Side-chain variation in a nanobody directed at a DUF1934 protein

The target is a DUF1934 domain-containing protein from Eubacteriales.

Target sequence: MQNLKLKLVTSQQYEEHDNVDEMIIEGVVAERNGSSYITFKQVDPHYNVTINNLVKIKNGIVSIKRSGALESTMIFDVEKPYATHYETPYGKLNIYVTTHEIESEISEKDVNLKIKYEMMMQGKKISDNIYCIERVK

Starting nanobody, numbered sequentially along the chain: QVQLQESGGGLVQPGGSLRLSCAASGFTGKDDILSWVRQAPGEGREWVSSILVVFDEIYYADSVKGRFTIARDNVKNTLYLLMDSLKSDDTAVYYCARFHLPTFLWSWGQGTQVTVSS

The predicted pose of the binder on its target:
């Protein structure tokens, strides 16, 4: 296991504009039983609460589990879409993730993860998304 | 950075009206759920109303239906809560909240106090 300074970049692409967010994270990288793992924390500055992130990569499939102040699991597989739900006070919202591309290079010395995916909710496209983790030199 | 700032709270008599505003920056709101949530003293947070922007759908808690109206101004990037026929039970701190659908992350404002008293 290694502590590394990593950069998390997320972007959402819309017809008229893009959003891009970048942050520096302290990540722990590990490999075990054919799986690669990246763990890191995100802190919400407004409420001083923590979201733990567990990224698992195995056989070209990526999962991102968030826990703590937020609980969610997202799965990315270019071979098949992933379906899940979001609970709200007014009902469940159906979420459907279609993964277009996964690029990964995870080792003790190098960290590159790039996921391109589309999110749909209730049958309507929400955004085209890119999720990247890379090592800060 | 997402930032949310509520205003428009105050002291009002039962049956009165108030308009709350939430100035927002750092997002466009297209793929967000925008909400008002309130918290009375000594109690948990209670959901009041939401706009699901991408679906143009609006929802209210049963306790406020017919009395409260949520609205959004895309140009000013401002969320409103128009409160009519206020009751003492509506006394609370009112929070503006943003849920970003692609990332499943919440952002919250600092809150504005509404007090309904004779």
């Amino acid at each position: 296991m290694q502590n590394l300074k990593l950069k998390l970049v997320t972007s959402q692409q819309y017809e008229e504009h893009d959003n891009v967010d970048e942050m520096i994270i302290e990540g722990v990288v590990a490999e075990r039983n054919g799986s690669s793992y990246i763990t890191f924390k995100q802190v919400d500055p407004h409420y001083n609460v923590t979201i733990n992130n567990l990224v698992k990569i195995k056989n070209g499939i990526v999962s991102i589990k968030r826990s703590g102040a937020l609980e969610s699991t997202m799965i990315f597989d270019v071979e098949k879409p992933y379906a899940t739900h979001y609970e709200t006070p007014y009902g469940k919202l159906n979420i459907y993730v279609t993964t277009h591309e996964i690029e990964s290079e995870i080792s003790e010395k190098d960290v590159n993860l790039k996921i391109k995916y589309e999110m749909m909710m209730q049958g309507k496209k929400i955004s085209d998304n890119i999720y990247c983790i890379e090592r800060v030199k | 950075q997402v930032q949310l700032q509520e205003s428009g709270g105050g002291l009002v008599q039962p049956g009165g009206s108030l308009r709350l505003s939430c100035a927002a920056s750092g997002f466009t709101g297209k793929d967000d759920i925008l909400s008002w949530v309130r918290q009375a003293p000594g109690e948990g947070r209670e959901w009041v109303s939401s706009i699901l922007v991408v679906f143009d759908e609006i929802y209210y808690a049963d306790s406020v239906k017919g009395r409260f109206t949520i609205a959004r101004d895309n140009v000013k990037n401002t969320l409103y809560l128009l409160m009519d026929s206020l009751k003492s039970d509506d006394t609370a701190v009112y929070y503006c909240a943003r849920f970003h659908l692609p990332t499943f992350l919440w952002s919250w404002g600092q809150g504005t106090q509404v007090t309904v008293s004779s």

All structures and binding outcomes here are predictions from a modeled interface, not measurements.

The first step changes D to Y at position 31 and S to G at position 50, and is strongly disfavored by the calculation. In the starting binder, D31 of CDR1 hydrogen-bonds to target Y14, and S50 of CDR2 rests against target Y90. The variant cannot be placed reliably, so neither mutation can be singled out.

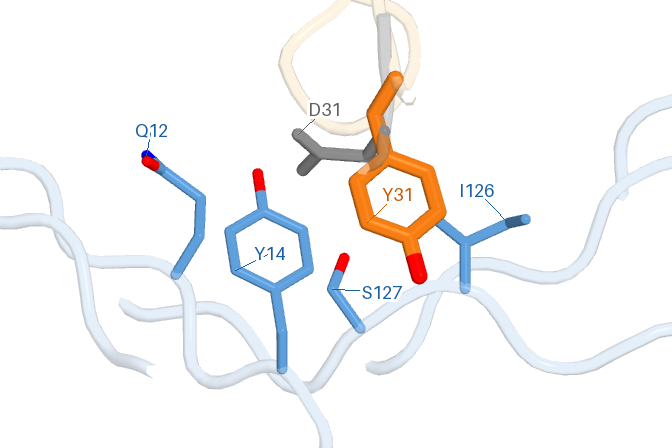
D to Y at position 31, with the old side chain gray, the new one orange, and target Y14, I126 and S127 blue. Dashes in these pictures mark polar contacts in a single prediction; the description keeps to bonds found in a majority of the models.

Changing T to K at position 28, S to Y at 50 and L to F at 101 is predicted to impair binding severely. The original residues touch target H17, Y90 and M121, respectively. Larger side chains may crowd these sites, though no dependable structure emerges to show it.

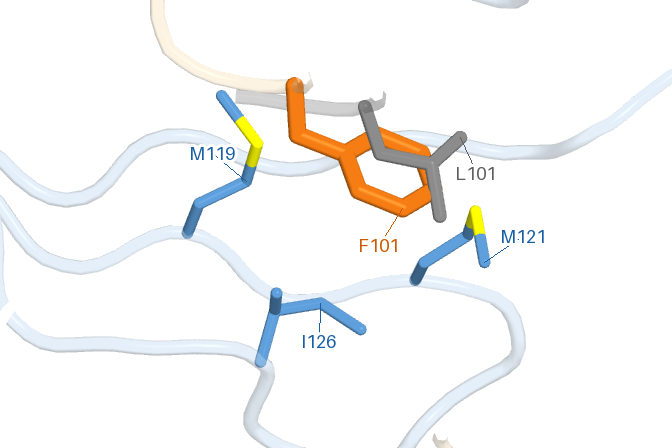
L to F at position 101, beside target M119, M121 and I126.

With V to A at position 53, F to L at 99 and W to V at 106, predicted affinity rises, and the variant becomes the current lead. Binder L99 in CDR3 keeps the contact with target Y86, while positions 53 and 106 hardly engage the target before or after. Binder F27 now meets target Y14 and H17, but other contacts lapse, and the gain has no clear explanation.

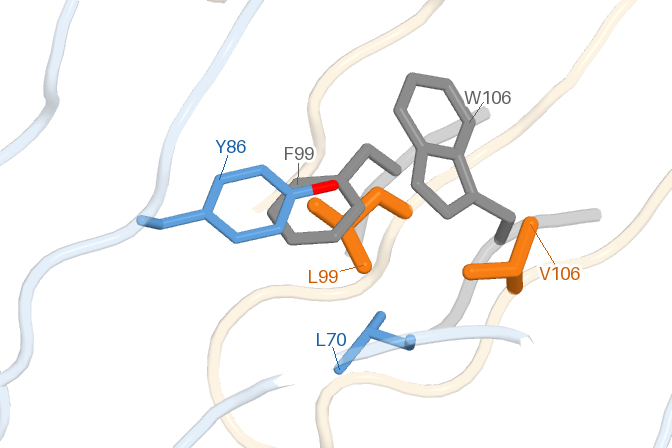
F to L at position 99 and W to V at 106, with target L70 and Y86.

The next step, F to D at position 55, L back to F at 99 and V back to W at 106, is expected to help, and all three are carried forward. In CDR2, F55 lies against target M121, Q122 and K124, whereas D55 touches only Q122, so a ring seems dispensable and an acid may suit the nearby lysine. The restored F99 reaches target L70 as well as Y86, and binder D31 and E57 gain hydrogen bonds to target S127 and Q122, respectively.

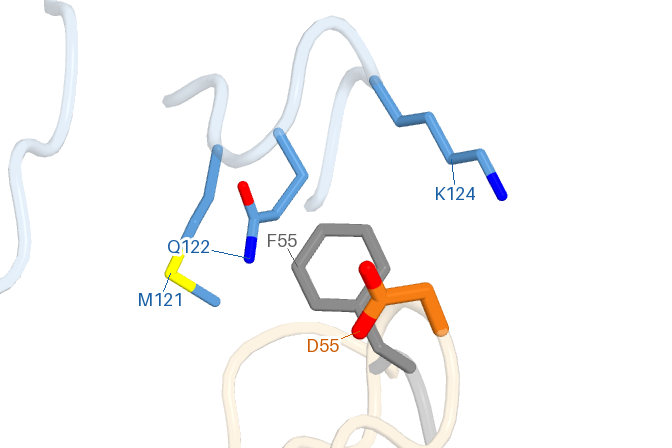
F to D at position 55, near target M121, Q122 and K124.

Mutating I to L at position 33, L to K at 101 and F to Y at 104 is predicted to be very harmful. No convincing complex results. In the lead, I33 only grazes the target, but F104 is well surrounded and L101 sits among target Y86, I95 and M121, a nonpolar setting where a charge would plausibly be costly.

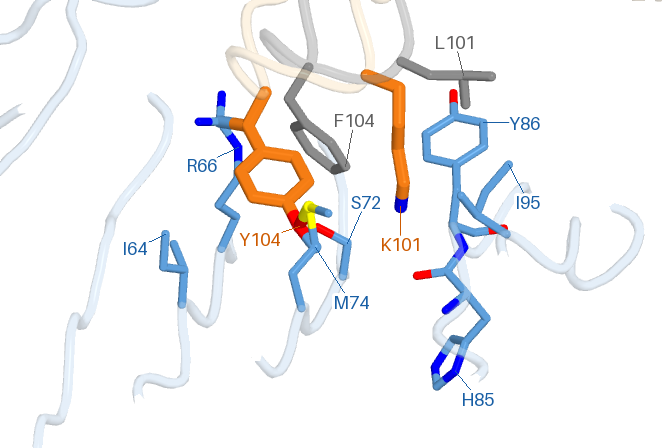
F to Y at position 104 and L to K at 101, with target R66, S72, Y86 and I95.

Predicted affinity is essentially unchanged by T to I at position 28, L to I at 101 and L to R at 105, and the lead stays. Position 28 has no lasting contact either way. Binder I101 keeps nonpolar contact with target Y86 and M121 but lacks the backbone hydrogen bond to Y86, while R105 forms a salt bridge with target D21. Gains and losses may cancel.

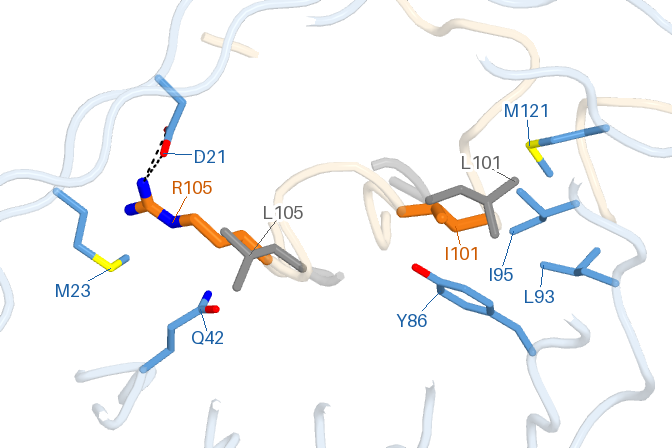
L to I at position 101 and L to R at 105, with target D21, M23, Y86 and M121.

The calculation strongly disfavors I to T at position 58, H to N at 100 and L to Q at 105. Binder H100 lies against target Q12 and hydrogen-bonds to Y14, whereas the smaller asparagine only brushes them. Since positions 58 and 105 make little or no contact in either form, this loss is the likeliest cause.

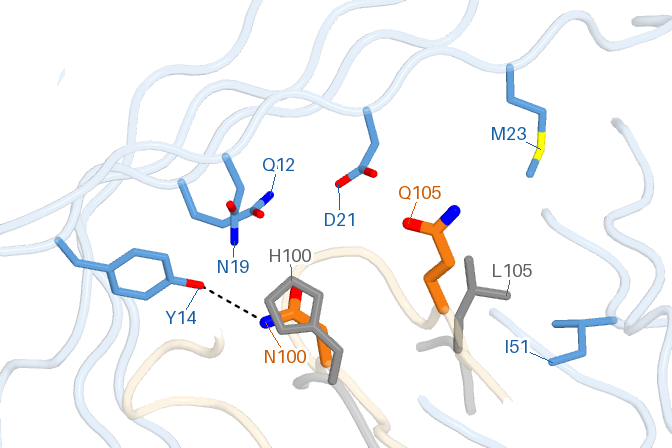
H to N at position 100 and L to Q at 105, with target Q12, Y14, D21 and I51.

Together, F to N at position 27, D to L at 31 and F to Y at 99 are expected to hurt badly. The binding geometry is left uncertain. Leucine cannot reproduce the side-chain hydrogen bonds of binder D31 to target Y14 and S127, though losing the ring at 27 or adding a hydroxyl near target L70 could also matter.

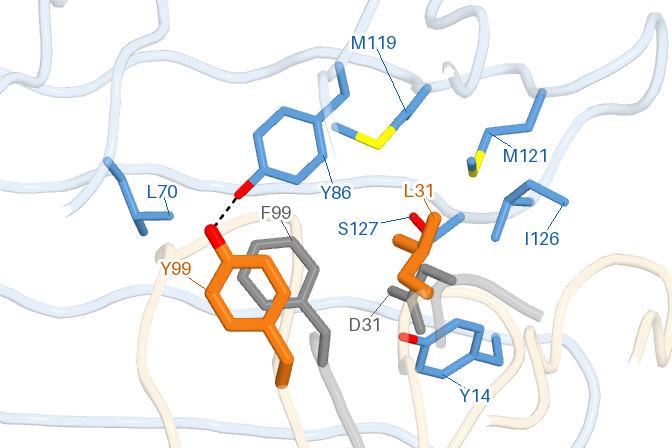
D to L at position 31 and F to Y at 99, with target Y14, L70, Y86 and S127.

After P to Q at position 102 and W to P at 106, predicted affinity falls sharply. The local contacts do not explain this: binder Q102 still meets target Q12, M119 and N129, and trades a backbone hydrogen bond to R66 for bonds to Y117, S127 and N129. Removing one proline and introducing another may strain CDR3, and binder F99 does lose touch with target Y86.

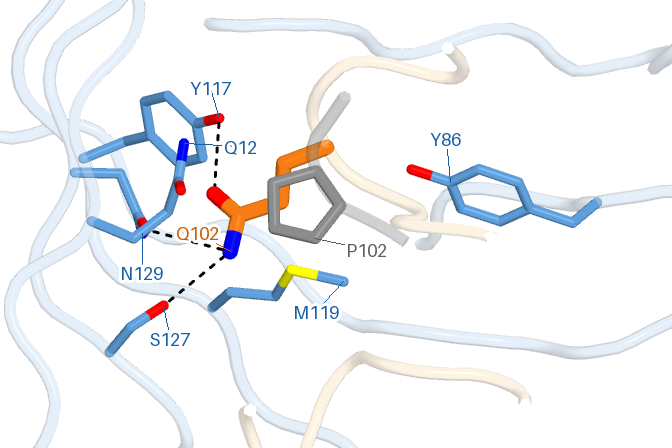
P to Q at position 102, among target Q12, Y117, M119, S127 and N129.

A step combining L to K at position 101, F to Y at 104 and W to Q at 106 is predicted to impair binding greatly. As in the earlier variant carrying K101 and Y104, no trustworthy arrangement is found. That shared pair, replacing residues that both touch target Y86, is the probable cause, but its members cannot be separated.

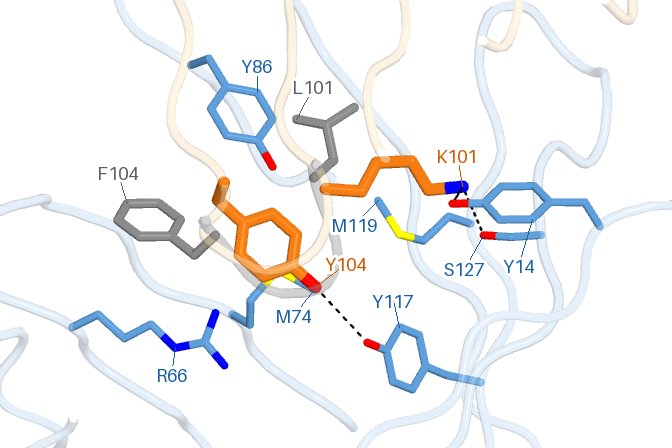
F to Y at position 104 and L to K at 101, with target R66, M74, Y86 and M119.

Changing D to L at position 31, L to I at 52 and L to M at 105 is heavily disfavored by the calculation. Binder I52 still touches target L93, and M105 settles against target I51. Binder L31 stays beside target Y14 and S127 but forms no hydrogen bonds to them, and binder F27 loses its contacts, suggesting that the aspartate helps hold CDR1 in place.

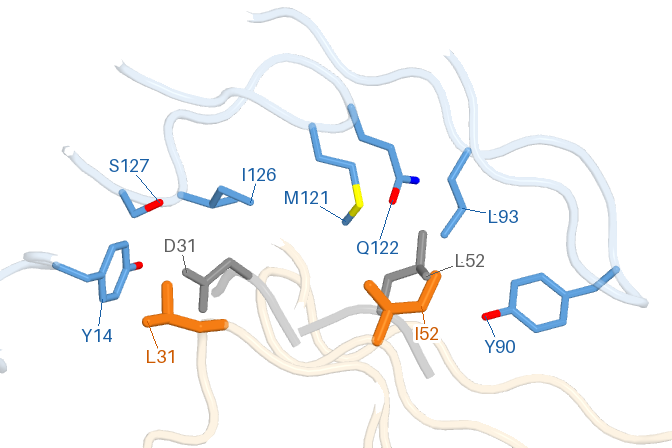
D to L at position 31 and L to I at 52, with target Y14, L93 and S127.

The mutations S to V at position 50, Y to I at 59 and P to D at 102 are predicted to be highly harmful. The model settles on no credible complex. Binder S50 and Y59 both lean on target Y90 in the lead, so disturbing that patch could be responsible, as could placing a charge near target M119.

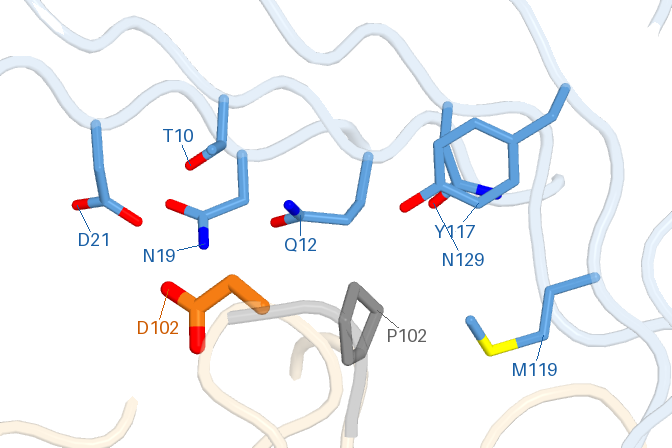
P to D at position 102, near target Q12, D21, M119 and N129.

With F to L at position 27, G to E at 29 and F to L at 104, predicted affinity falls. Binder L27 loses the ring's contacts with target Y14 and H17, and E29 only skims H17. The nanobody shifts, and its L104 meets target M74, Y86 and M119 while giving up neighbors such as R66, L70 and S72. Leucine may match both sites less well.

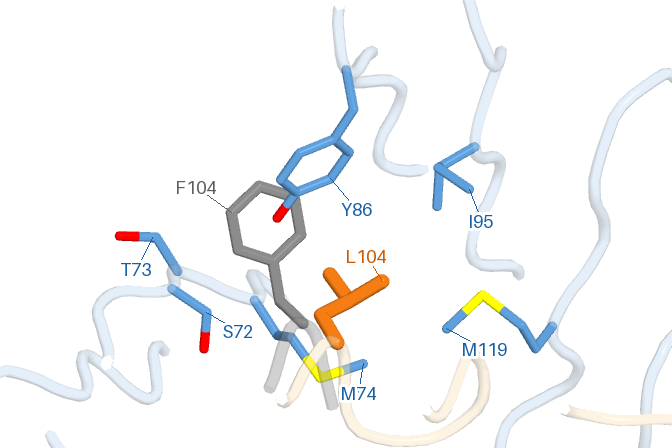
F to L at position 104, with the old binder laid onto the new pose, near target S72, M74, Y86 and M119.

Mutating F to E at position 104 and W to V at 106 is predicted to improve binding, and both enter the current lead. Where F104 offers only packing, E104 forms a salt bridge with target R66 and hydrogen bonds to S72 and Y86, while still touching L70. Binder V106 remains peripheral, so satisfying these polar groups is the likelier source of the gain, although the glutamate is not tested alone.

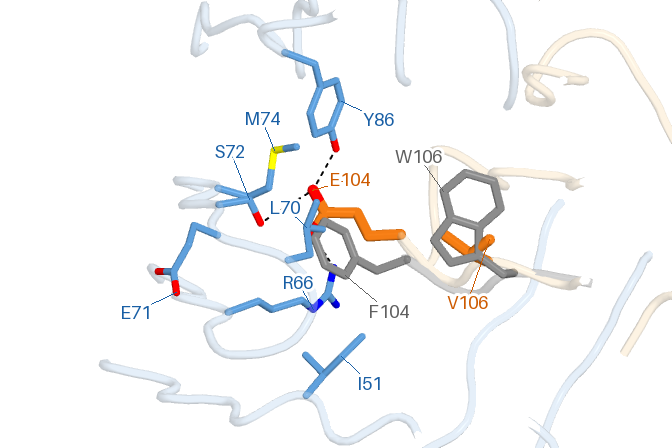
F to E at position 104 and W to V at 106, with target R66, L70, S72 and Y86.

The step of K to V at position 30, V to L at 54 and L to F at 105 is expected to hurt considerably. Binder K30 and V54 both touch target I126, and neither replacement does, while F105 stays marginal. Binder D55 also loses target K124, so looser packing along this strand may account for the result.

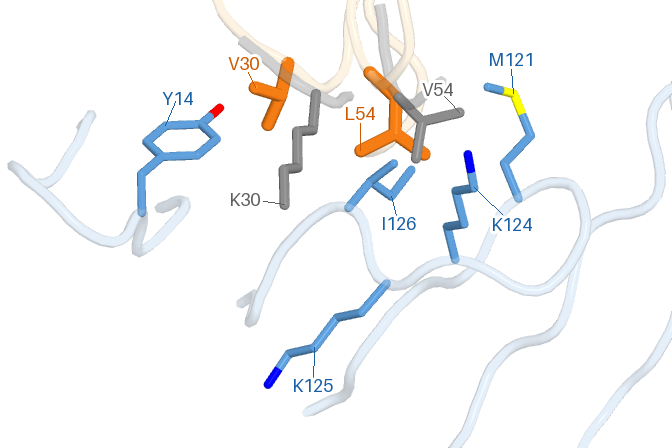
V to L at position 54 and K to V at 30, with target Y14, M121, K124 and I126.

For F to Y at position 27, T to L at 103 and L to D at 105, predicted affinity falls steeply. The new contacts do not show why, since binder Y27 adds a hydrogen bond to target E16, and L103 engages target R66 and Y131. The cost may lie elsewhere, as binder I33 and L52 both lose target M121.

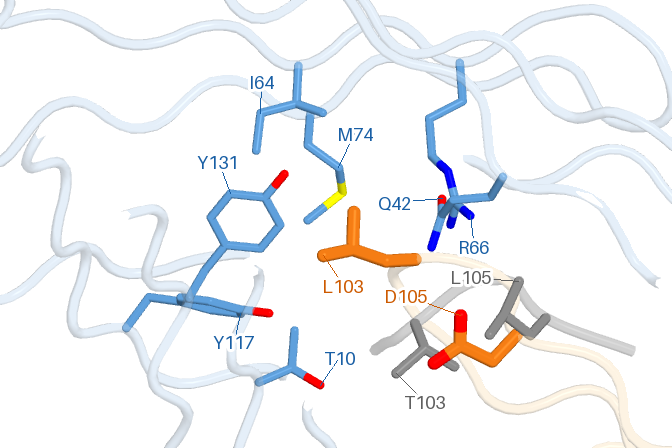
T to L at position 103 and L to D at 105, with target Q42, R66 and Y131.

Pairing F to Y at position 27 with P to H at 102 is strongly disfavored by the calculation. Binder Y27 preserves the contacts with target Y14 and H17, but H102 keeps only target Q12, losing M119 and N129, and the nanobody moves. This again suggests that proline helps seat CDR3.

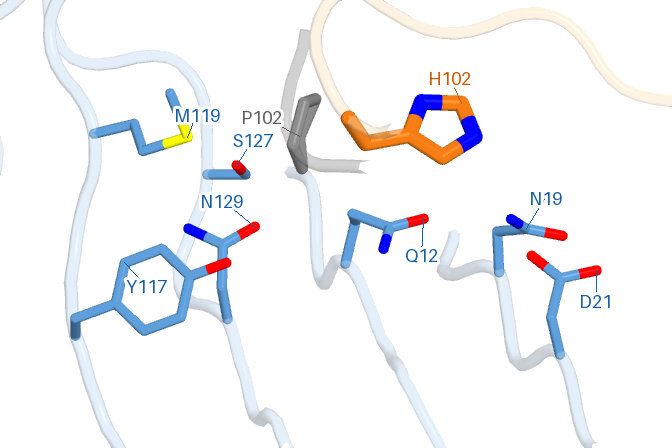
P to H at position 102, near target Q12, M119 and N129.

The best design overall carries V to A at position 53, F to D at 55, F to E at 104 and W to V at 106. It is predicted to bind far better than the start, with a confidently modeled interface.

Final sequence: QVQLQESGGGLVQPGGSLRLSCAASGFTGKDDILSWVRQAPGEGREWVSSILAVDDEIYYADSVKGRFTIARDNVKNTLYLLMDSLKSDDTAVYYCARFHLPTELVSWGQGTQVTVSS

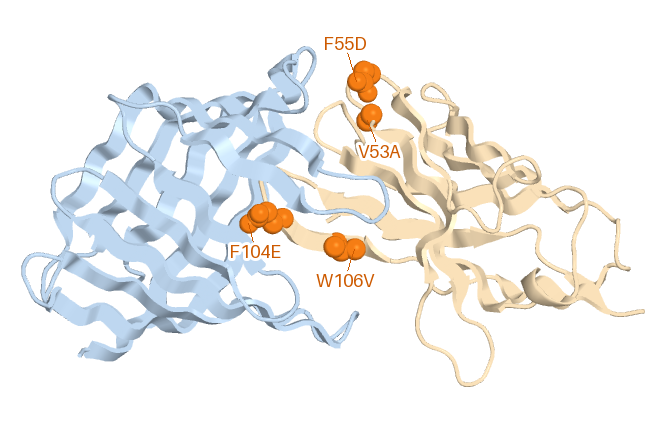
The whole final complex, with the target pale blue, the binder pale orange and the side chains that differ from the start as orange spheres.

The predictions favor a CDR3 that combines nonpolar packing with well-placed polar groups. Binder F99 and L101 cover target Y86, H100 hydrogen-bonds to target Y14, P102 fits against target Q12, M119 and N129, and a glutamate at 104 pairs with target R66, S72 and Y86. In CDR1 they favor phenylalanine at 27 and aspartate at 31 around target Y14. Binder W47, S50 and Y59 gather on target Y90, the aliphatic L52 and V54 meet target M121, and an acid at 55 sits beside target K124.

Binder positions 53 and 106 make little contact and accept smaller side chains, and leucine at 99 and isoleucine at 101 appear tolerated. Because mutations always come in groups, the cautions are inferences: the predictions argue against replacing binder D31, S50, H100 or P102, combining lysine at 101 with tyrosine at 104, or loosening the packing on target I126. An added hydrogen bond or salt bridge does not by itself ensure higher predicted affinity.